# Shaping a nanobody against a Burkholderia inclusion body protein

The nanobody covers a patch of strands and neighbouring loops on its target, an inclusion body protein from Burkholderia. The strands offer aromatic and aliphatic side chains, while the loops offer polar side chains and backbone groups.

Target sequence: MKVDPNSINLEKAAQSIQILAVIDTNYIKRSHPNPSLNAQNPTSIPSTALFMLNGHAPGVSSSEGNGNLGLKLNVGDKVSLMGTSLADNSGDAALIYHVQQYSGAQVFAPFTAVTIEQAGAASAAETPDLIATSAQSQVFQAFESVAKSAGSEYLATSFALYTRSQNRKSLFGYFFWVWQAAAA

Starting nanobody: QVQLVESGGGLVQAGGSLRLSCAASGFTVSDNNVGWYRQAPGKQRELVAAILFFGGTEYADFVKGRFTISRGNAKNTVYLQMNSLSVEDTAVYYCATTENPLWFRKDIDYWGQGTQVTVSS

Here is the predicted structure of the unmutated complex.
Amino acid sequence: MKVDPNSINLEKAAQSIQILAVIDTNYIKRSHPNPSLNAQNPTSIPSTALFMLNGHAPGVSSSEGNGNLGLKLNVGDKVSLMGTSLADNSGDAALIYHVQQYSGAQVFAPFTAVTIEQAGAASAAETPDLIATSAQSQVFQAFESVAKSAGSEYLATSFALYTRSQNRKSLFGYFFWVWQAAAA
Amino acid sequence: QVQLVESGGGLVQAGGSLRLSCAASGFTVSDNNVGWYRQAPGKQRELVAAILFFGGTEYADFVKGRFTISRGNAKNTVYLQMNSLSVEDTAVYYCATTENPLWFRKDIDYWGQGTQVTVSS
């Protein structure tokens, strides 16, 4: 067995952490009836207006179900953030359009939007005996980054809220919230 | 109309303490970011401390541990408790805010008139 001196470099495998923000659009509309209509100046909302979840992985922890996730992860970990409404955008839609450093250490590389196009996965059953998947593609958008440095960072995440009226979505307003992540 | 009124400055001996107050009107301090800045003669205005709309605080490296920012929401006032003052802390101290809390580190939209802090040796 031939030993290459460079083959002894045992590097910890990079992790990819999926994060989901579930936005309580009905609550937001009632508590903020006159929001900003300028995407550059979104209306702030408190962490009680949404829920954040993350996938499990070694060395990763968080505050469960809280709009301030308080994510703890490792330097080198990748993150992928998606947002949706409580009805999975089937009625009101919450569409994230920007993730940026708000304050703290520069832990993450700049977040970038990634478009994901996949075959749909939905039940088309009109009876309980039928389960089907759709062949039609569905488009998802995620915001991705990597933890480049140790420290604690606050991230501002901005989204557009569209309200549904008779199969048409109308812009209700622009919002943002702040959540924390720390890398070691 | 947004207004910020600083008070509590004055002359203090090195090692002493002062508490600055920033009374705000025209906006709610608990919904916005409010910062304390200072400017010594011949120097640029620099951030000292900030209290953020969600309750977080930030401090410049040079004041960490000596100063504490807080807010009294019932009085719509932001405070800066300054302990262990040294001659290098001599400056005009300004309270400041922005129209949109998203733009925490962008150009400040509103400044108070400032309060002088002078630390004698």

All structures and effects described here come from computation rather than measurement, and real binding may differ. Residues are numbered sequentially along each chain, not by an antibody scheme. Mutations are always in the binder, and each candidate is compared with the parent sequence, the best design up to that point.

## CDR3 and CDR2 across the aromatic patch

The first candidate, L102R, replaces a CDR3 leucine that rests against target P42 and F176. The prediction is a regression from the parent sequence. No reliable bound arrangement emerges, probably because a long, charged side chain suits this nonpolar spot poorly.

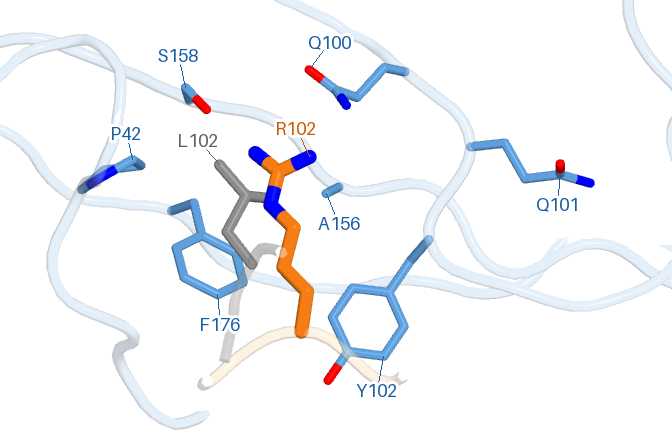
L102R beside target P42, Y102 and F176, with the old side chain in gray, the new one in orange and target residues in blue. Dashes in these pictures mark polar contacts in a single prediction; the text follows the consensus of the predictions, so the two can differ.

F54V/N100L changes a CDR2 ring lying against target Y102, Y154 and V178, and a CDR3 asparagine that hydrogen-bonds to target N41 and P42. Introducing the pair is predicted to lower binding sharply. The binder's placement becomes uncertain, which could reflect lost ring packing, lost hydrogen bonds or both.

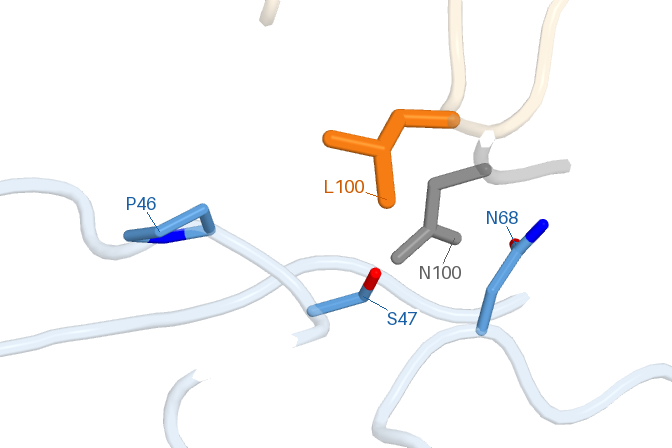
N100L near target P46, S47 and N68, with the old binder overlaid on the new pose.

L52F/G56A alters two CDR2 residues: the leucine touches target Y102, while the glycine has no consistent contact. For this variant, we'd expect stronger binding, and it becomes the parent sequence. Binder F52 reaches target S103 as well as Y102, and binder A56 meets target Y154. Both plausibly fill space at the interface, though this candidate cannot separate their contributions.

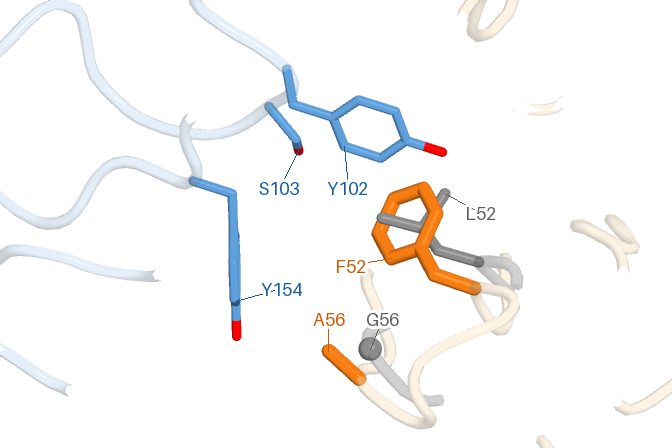
L52F/G56A with target Y102, S103 and Y154.

F54G/F104L removes the CDR2 ring from target Y102, Y154 and V178 and replaces a CDR3 phenylalanine that initially touches target Y102 but has no stable contact in the current parent. With these mutations, the complex is predicted to form far less readily. No dependable pose results. Both candidates lacking binder F54 fare badly, suggesting that its ring matters, although each carries another mutation.

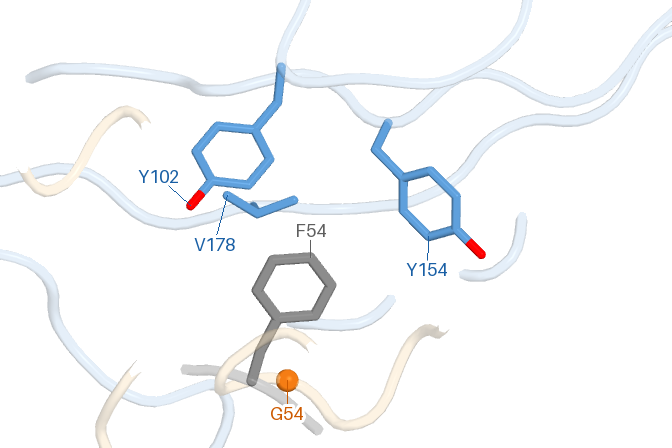
F54G with target Y102, Y154 and V178.

## CDR3 beside the target loop

N100D puts an acid in place of the amide that touches and hydrogen-bonds to target N41. The computed result is a large regression, with no well-defined complex. Aspartate is close to asparagine in shape, so the likely cause is its charge or its side chain's inability to donate a hydrogen bond.

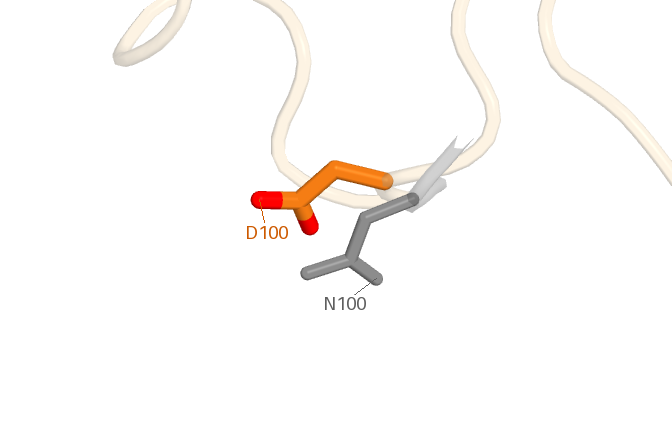
N100D with the old binder overlaid on the new pose and no target residue close enough to draw.

F104E replaces the CDR3 ring that currently has no regular partner on the target. Introducing it is expected to lower binding greatly, and the binder has no clear placement. The parent's contacts do not explain this; the ring may support the loop's shape, or a charge may be unwelcome so near the aromatic patch.

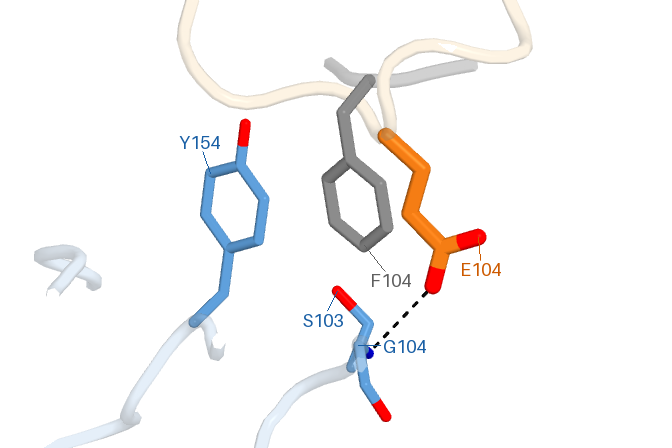
F104E near target S103, G104 and Y154, with the old binder overlaid on the new pose.

L102I moves the branch point of the side chain touching target P42 and F176. Here we'd expect stronger binding than the parent's, and the mutation is carried forward. Isoleucine keeps both contacts, while binder N100 gains hydrogen bonds to the backbone of target N41 and P42, and binder W103 gains one to target N41. The new shape may seat CDR3 better against the target loop.

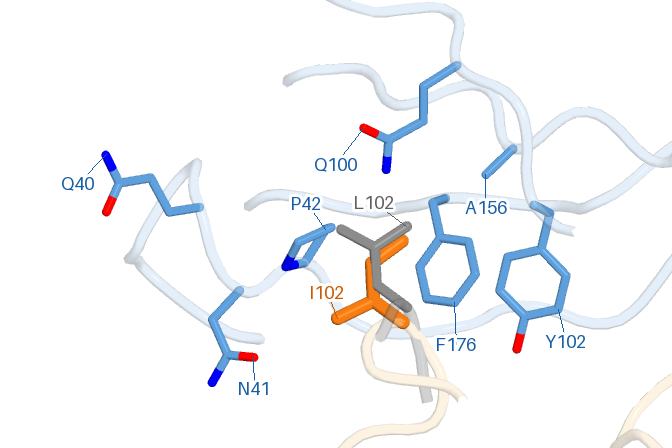
L102I with target N41, P42, Y102 and F176.

I102Q puts a polar amide at the same contact with target P42 and F176. The complex is predicted to form much less readily, and its geometry is uncertain. Together with the arginine result, this suggests that the site prefers hydrocarbon even to an uncharged polar group.

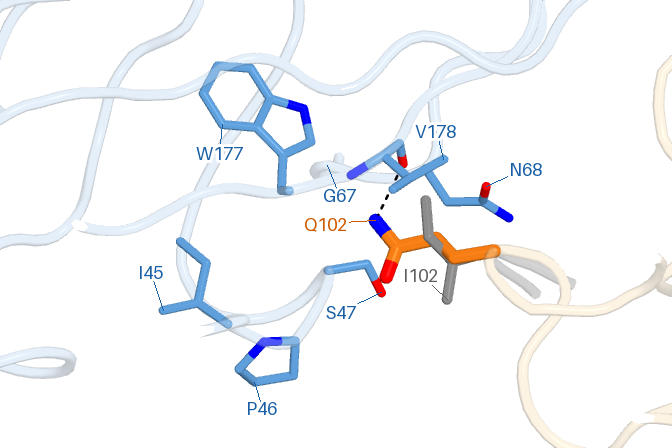
I102Q near target I45, P46 and W177, with the old binder overlaid on the new pose.

## The CDR2 rings and the middle of CDR3

F52M/F54M exchanges two rings for flexible chains, the first at target Y102 and S103, the second at target Y102, Y154 and V178. The prediction is a steep regression, without a trustworthy pose. Methionine is also nonpolar, so hydrophobicity alone seems insufficient, and a flat ring probably matters at one or both positions.

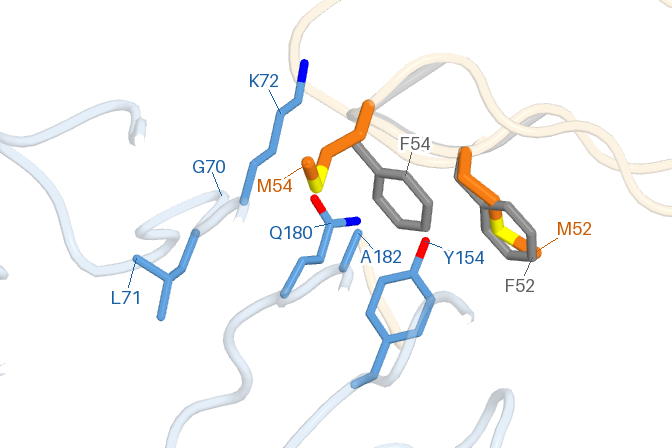
F52M/F54M near target L71, Y154 and Q180, with the old binder overlaid on the new pose.

F52I/W103H changes the ring against target Y102 and S103 and the tryptophan that hydrogen-bonds to target N41. Introducing both is predicted to lower binding. Histidine preserves the hydrogen bond, but isoleucine only grazes target Y102. Thinner packing is a plausible cause, though neither mutation is tested alone.

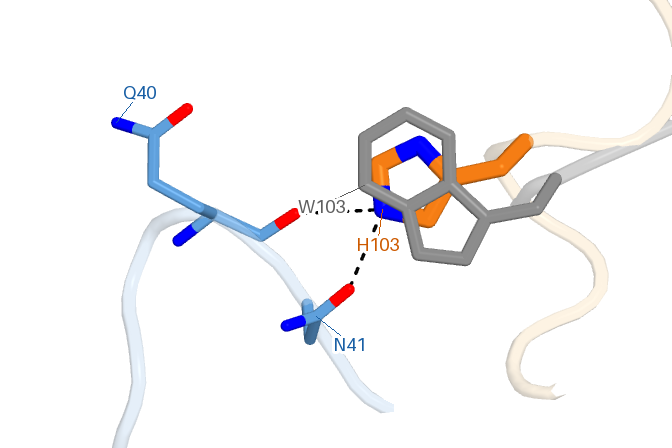
W103H with target Q40 and N41.

F53W/I102Y enlarges a CDR2 residue lying on target S44, F176 and V178, and the CDR3 residue on target P42 and F176. We'd expect this variant to bind far more weakly than the parent sequence. No convincing arrangement is found, perhaps because one or both larger rings crowd the space around target F176.

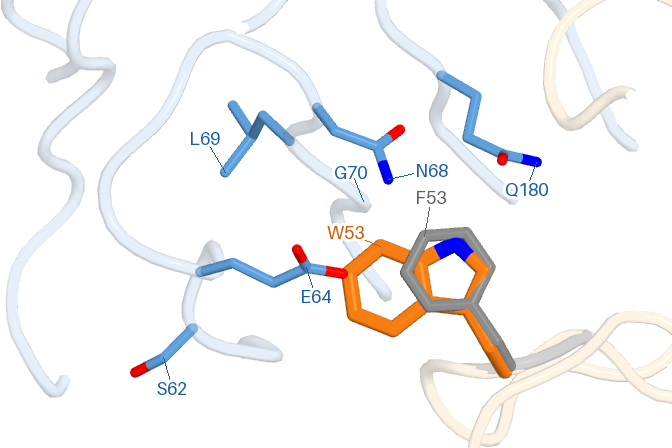
F53W near target N68, L69 and Q180, with the old binder overlaid on the new pose.

W103S shrinks the residue that hydrogen-bonds to target N41. The complex is predicted to form about as readily as before, and the parent sequence stays. Serine makes no lasting contact and binder N100 loses its bonds to the target backbone, while binder P101 gains packing against target S44. The tryptophan appears dispensable, or the new packing offsets its loss.

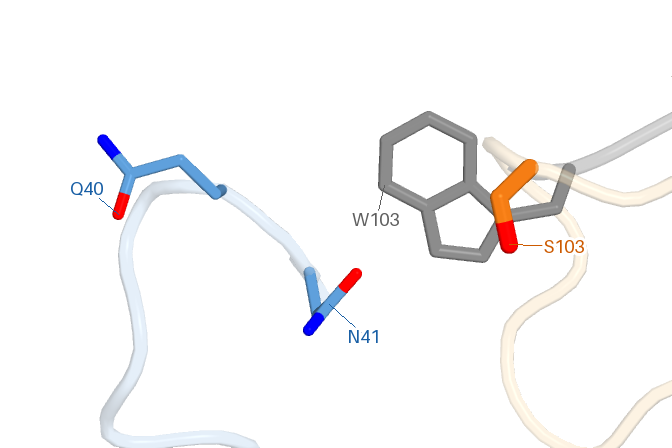
W103S with target Q40 and N41.

## Around target S44 and F176

P101N replaces a CDR3 proline that touches target F176 and hydrogen-bonds through its backbone to target Y102. The computed result is an improvement, and this becomes the parent sequence. Asparagine retains both interactions and also packs against and hydrogen-bonds to target S44. Pairing its amide with that serine probably accounts for the gain.

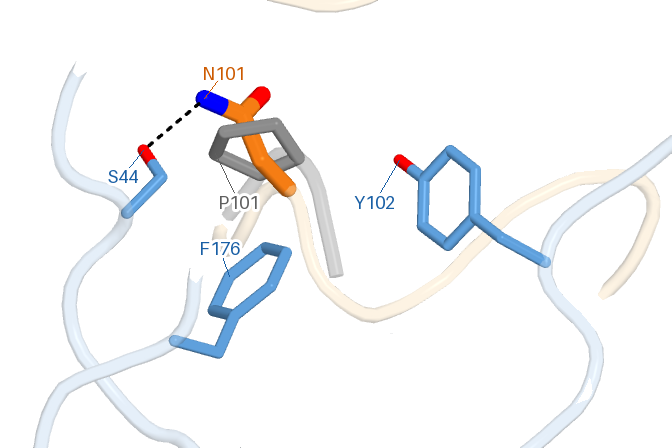
P101N with target S44, Y102 and F176.

F53Y/F104W adds a hydroxyl to the ring on target S44, F176 and V178, and enlarges the CDR3 ring that lacks a consistent contact. Introducing the pair is expected to raise binding, and both mutations are kept. Binder Y53 stays on target S44 and F176, gives up V178 and hydrogen-bonds to the backbone of target I45. Binder W104 spreads across target P42, Q100, Y102, A156 and F176. The new hydrogen bond, the broad indole packing or both could be responsible.

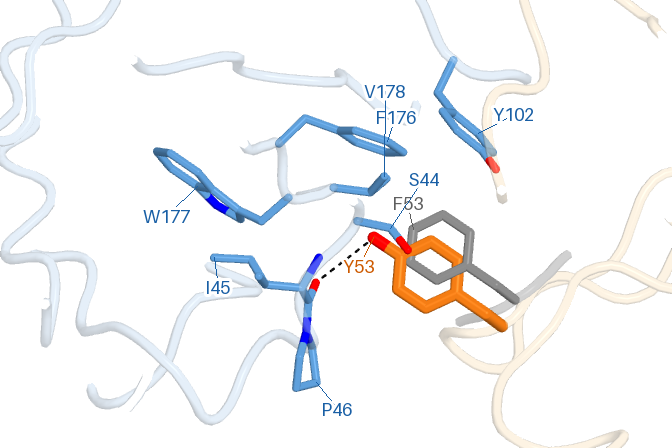
F53Y with target S44, I45, F176 and V178.

## Around target Y102

F52V shortens the CDR2 residue resting on target Y102 and S103. For this variant, we'd expect much weaker binding. Valine still touches target Y102 but misses S103, and binder E58 loses its hydrogen bond to that serine. New contacts from binder I102 to target Q100 and from binder W103 to the backbone of target Q40 apparently cannot make up for the ring's lost reach.

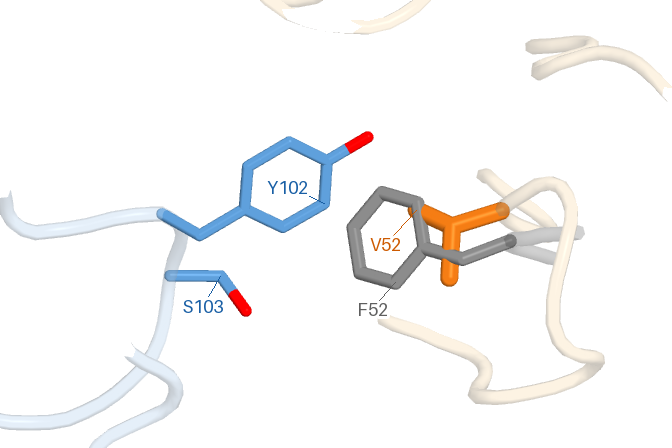
F52V with target Y102 and S103.

N33F replaces the CDR1 asparagine that hydrogen-bonds to target Y102. The complex is predicted to form less readily. Phenylalanine finds no stable partner, although binder W103 now touches target S103. The likely cost is the hydrogen bond, which a hydrocarbon ring cannot replace.

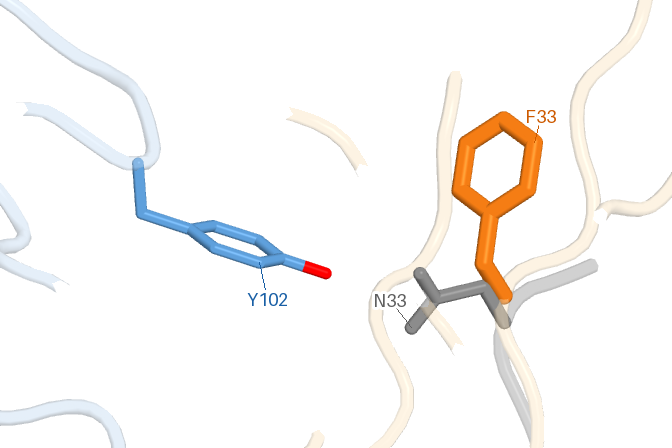
N33F with target Y102.

## The whole interface

The best design carries L52F/F53Y/G56A/P101N/L102I/F104W. It is predicted to bind far better than the starting nanobody, with a confidently modelled interface.

Final sequence: QVQLVESGGGLVQAGGSLRLSCAASGFTVSDNNVGWYRQAPGKQRELVAAIFYFGATEYADFVKGRFTISRGNAKNTVYLQMNSLSVEDTAVYYCATTENNIWWRKDIDYWGQGTQVTVSS

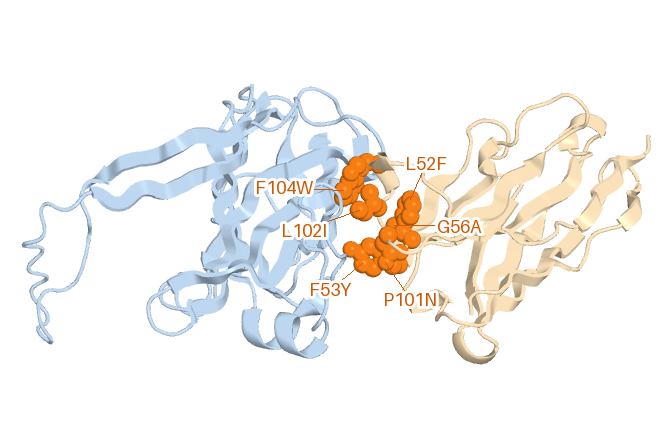
The final complex, with the target in pale blue, the binder in pale orange and side chains that differ from the start as orange spheres.

The predictions favor a binder that covers target Y102, Y154 and F176 with rings, supplied here by F52, Y53, F54 and W104, with the small A56 alongside. The evidence for a ring is most direct at binder position 52, while support for Y53, F54, A56 and W104 comes from paired mutations. Binder position 102 does best with a branched hydrocarbon, particularly isoleucine, which ends up against target N41 and F176.

Around this core, the predictions favor polar partners: binder N33 for target Y102, binder N101 for target S44 and binder E58 for target S103. Binder R105 also hydrogen-bonds to target N41 in the final model. Asparagine is preferred at binder position 100, although it shows no regular contact in that model, whereas position 103 tolerates serine.

The binder changes to avoid, by the same predictions, are acids at 100 or 104, polar or charged residues at 102, and phenylalanine at 33. So are giving up the rings at 52 and 54, and combining tryptophan at 53 with tyrosine at 102.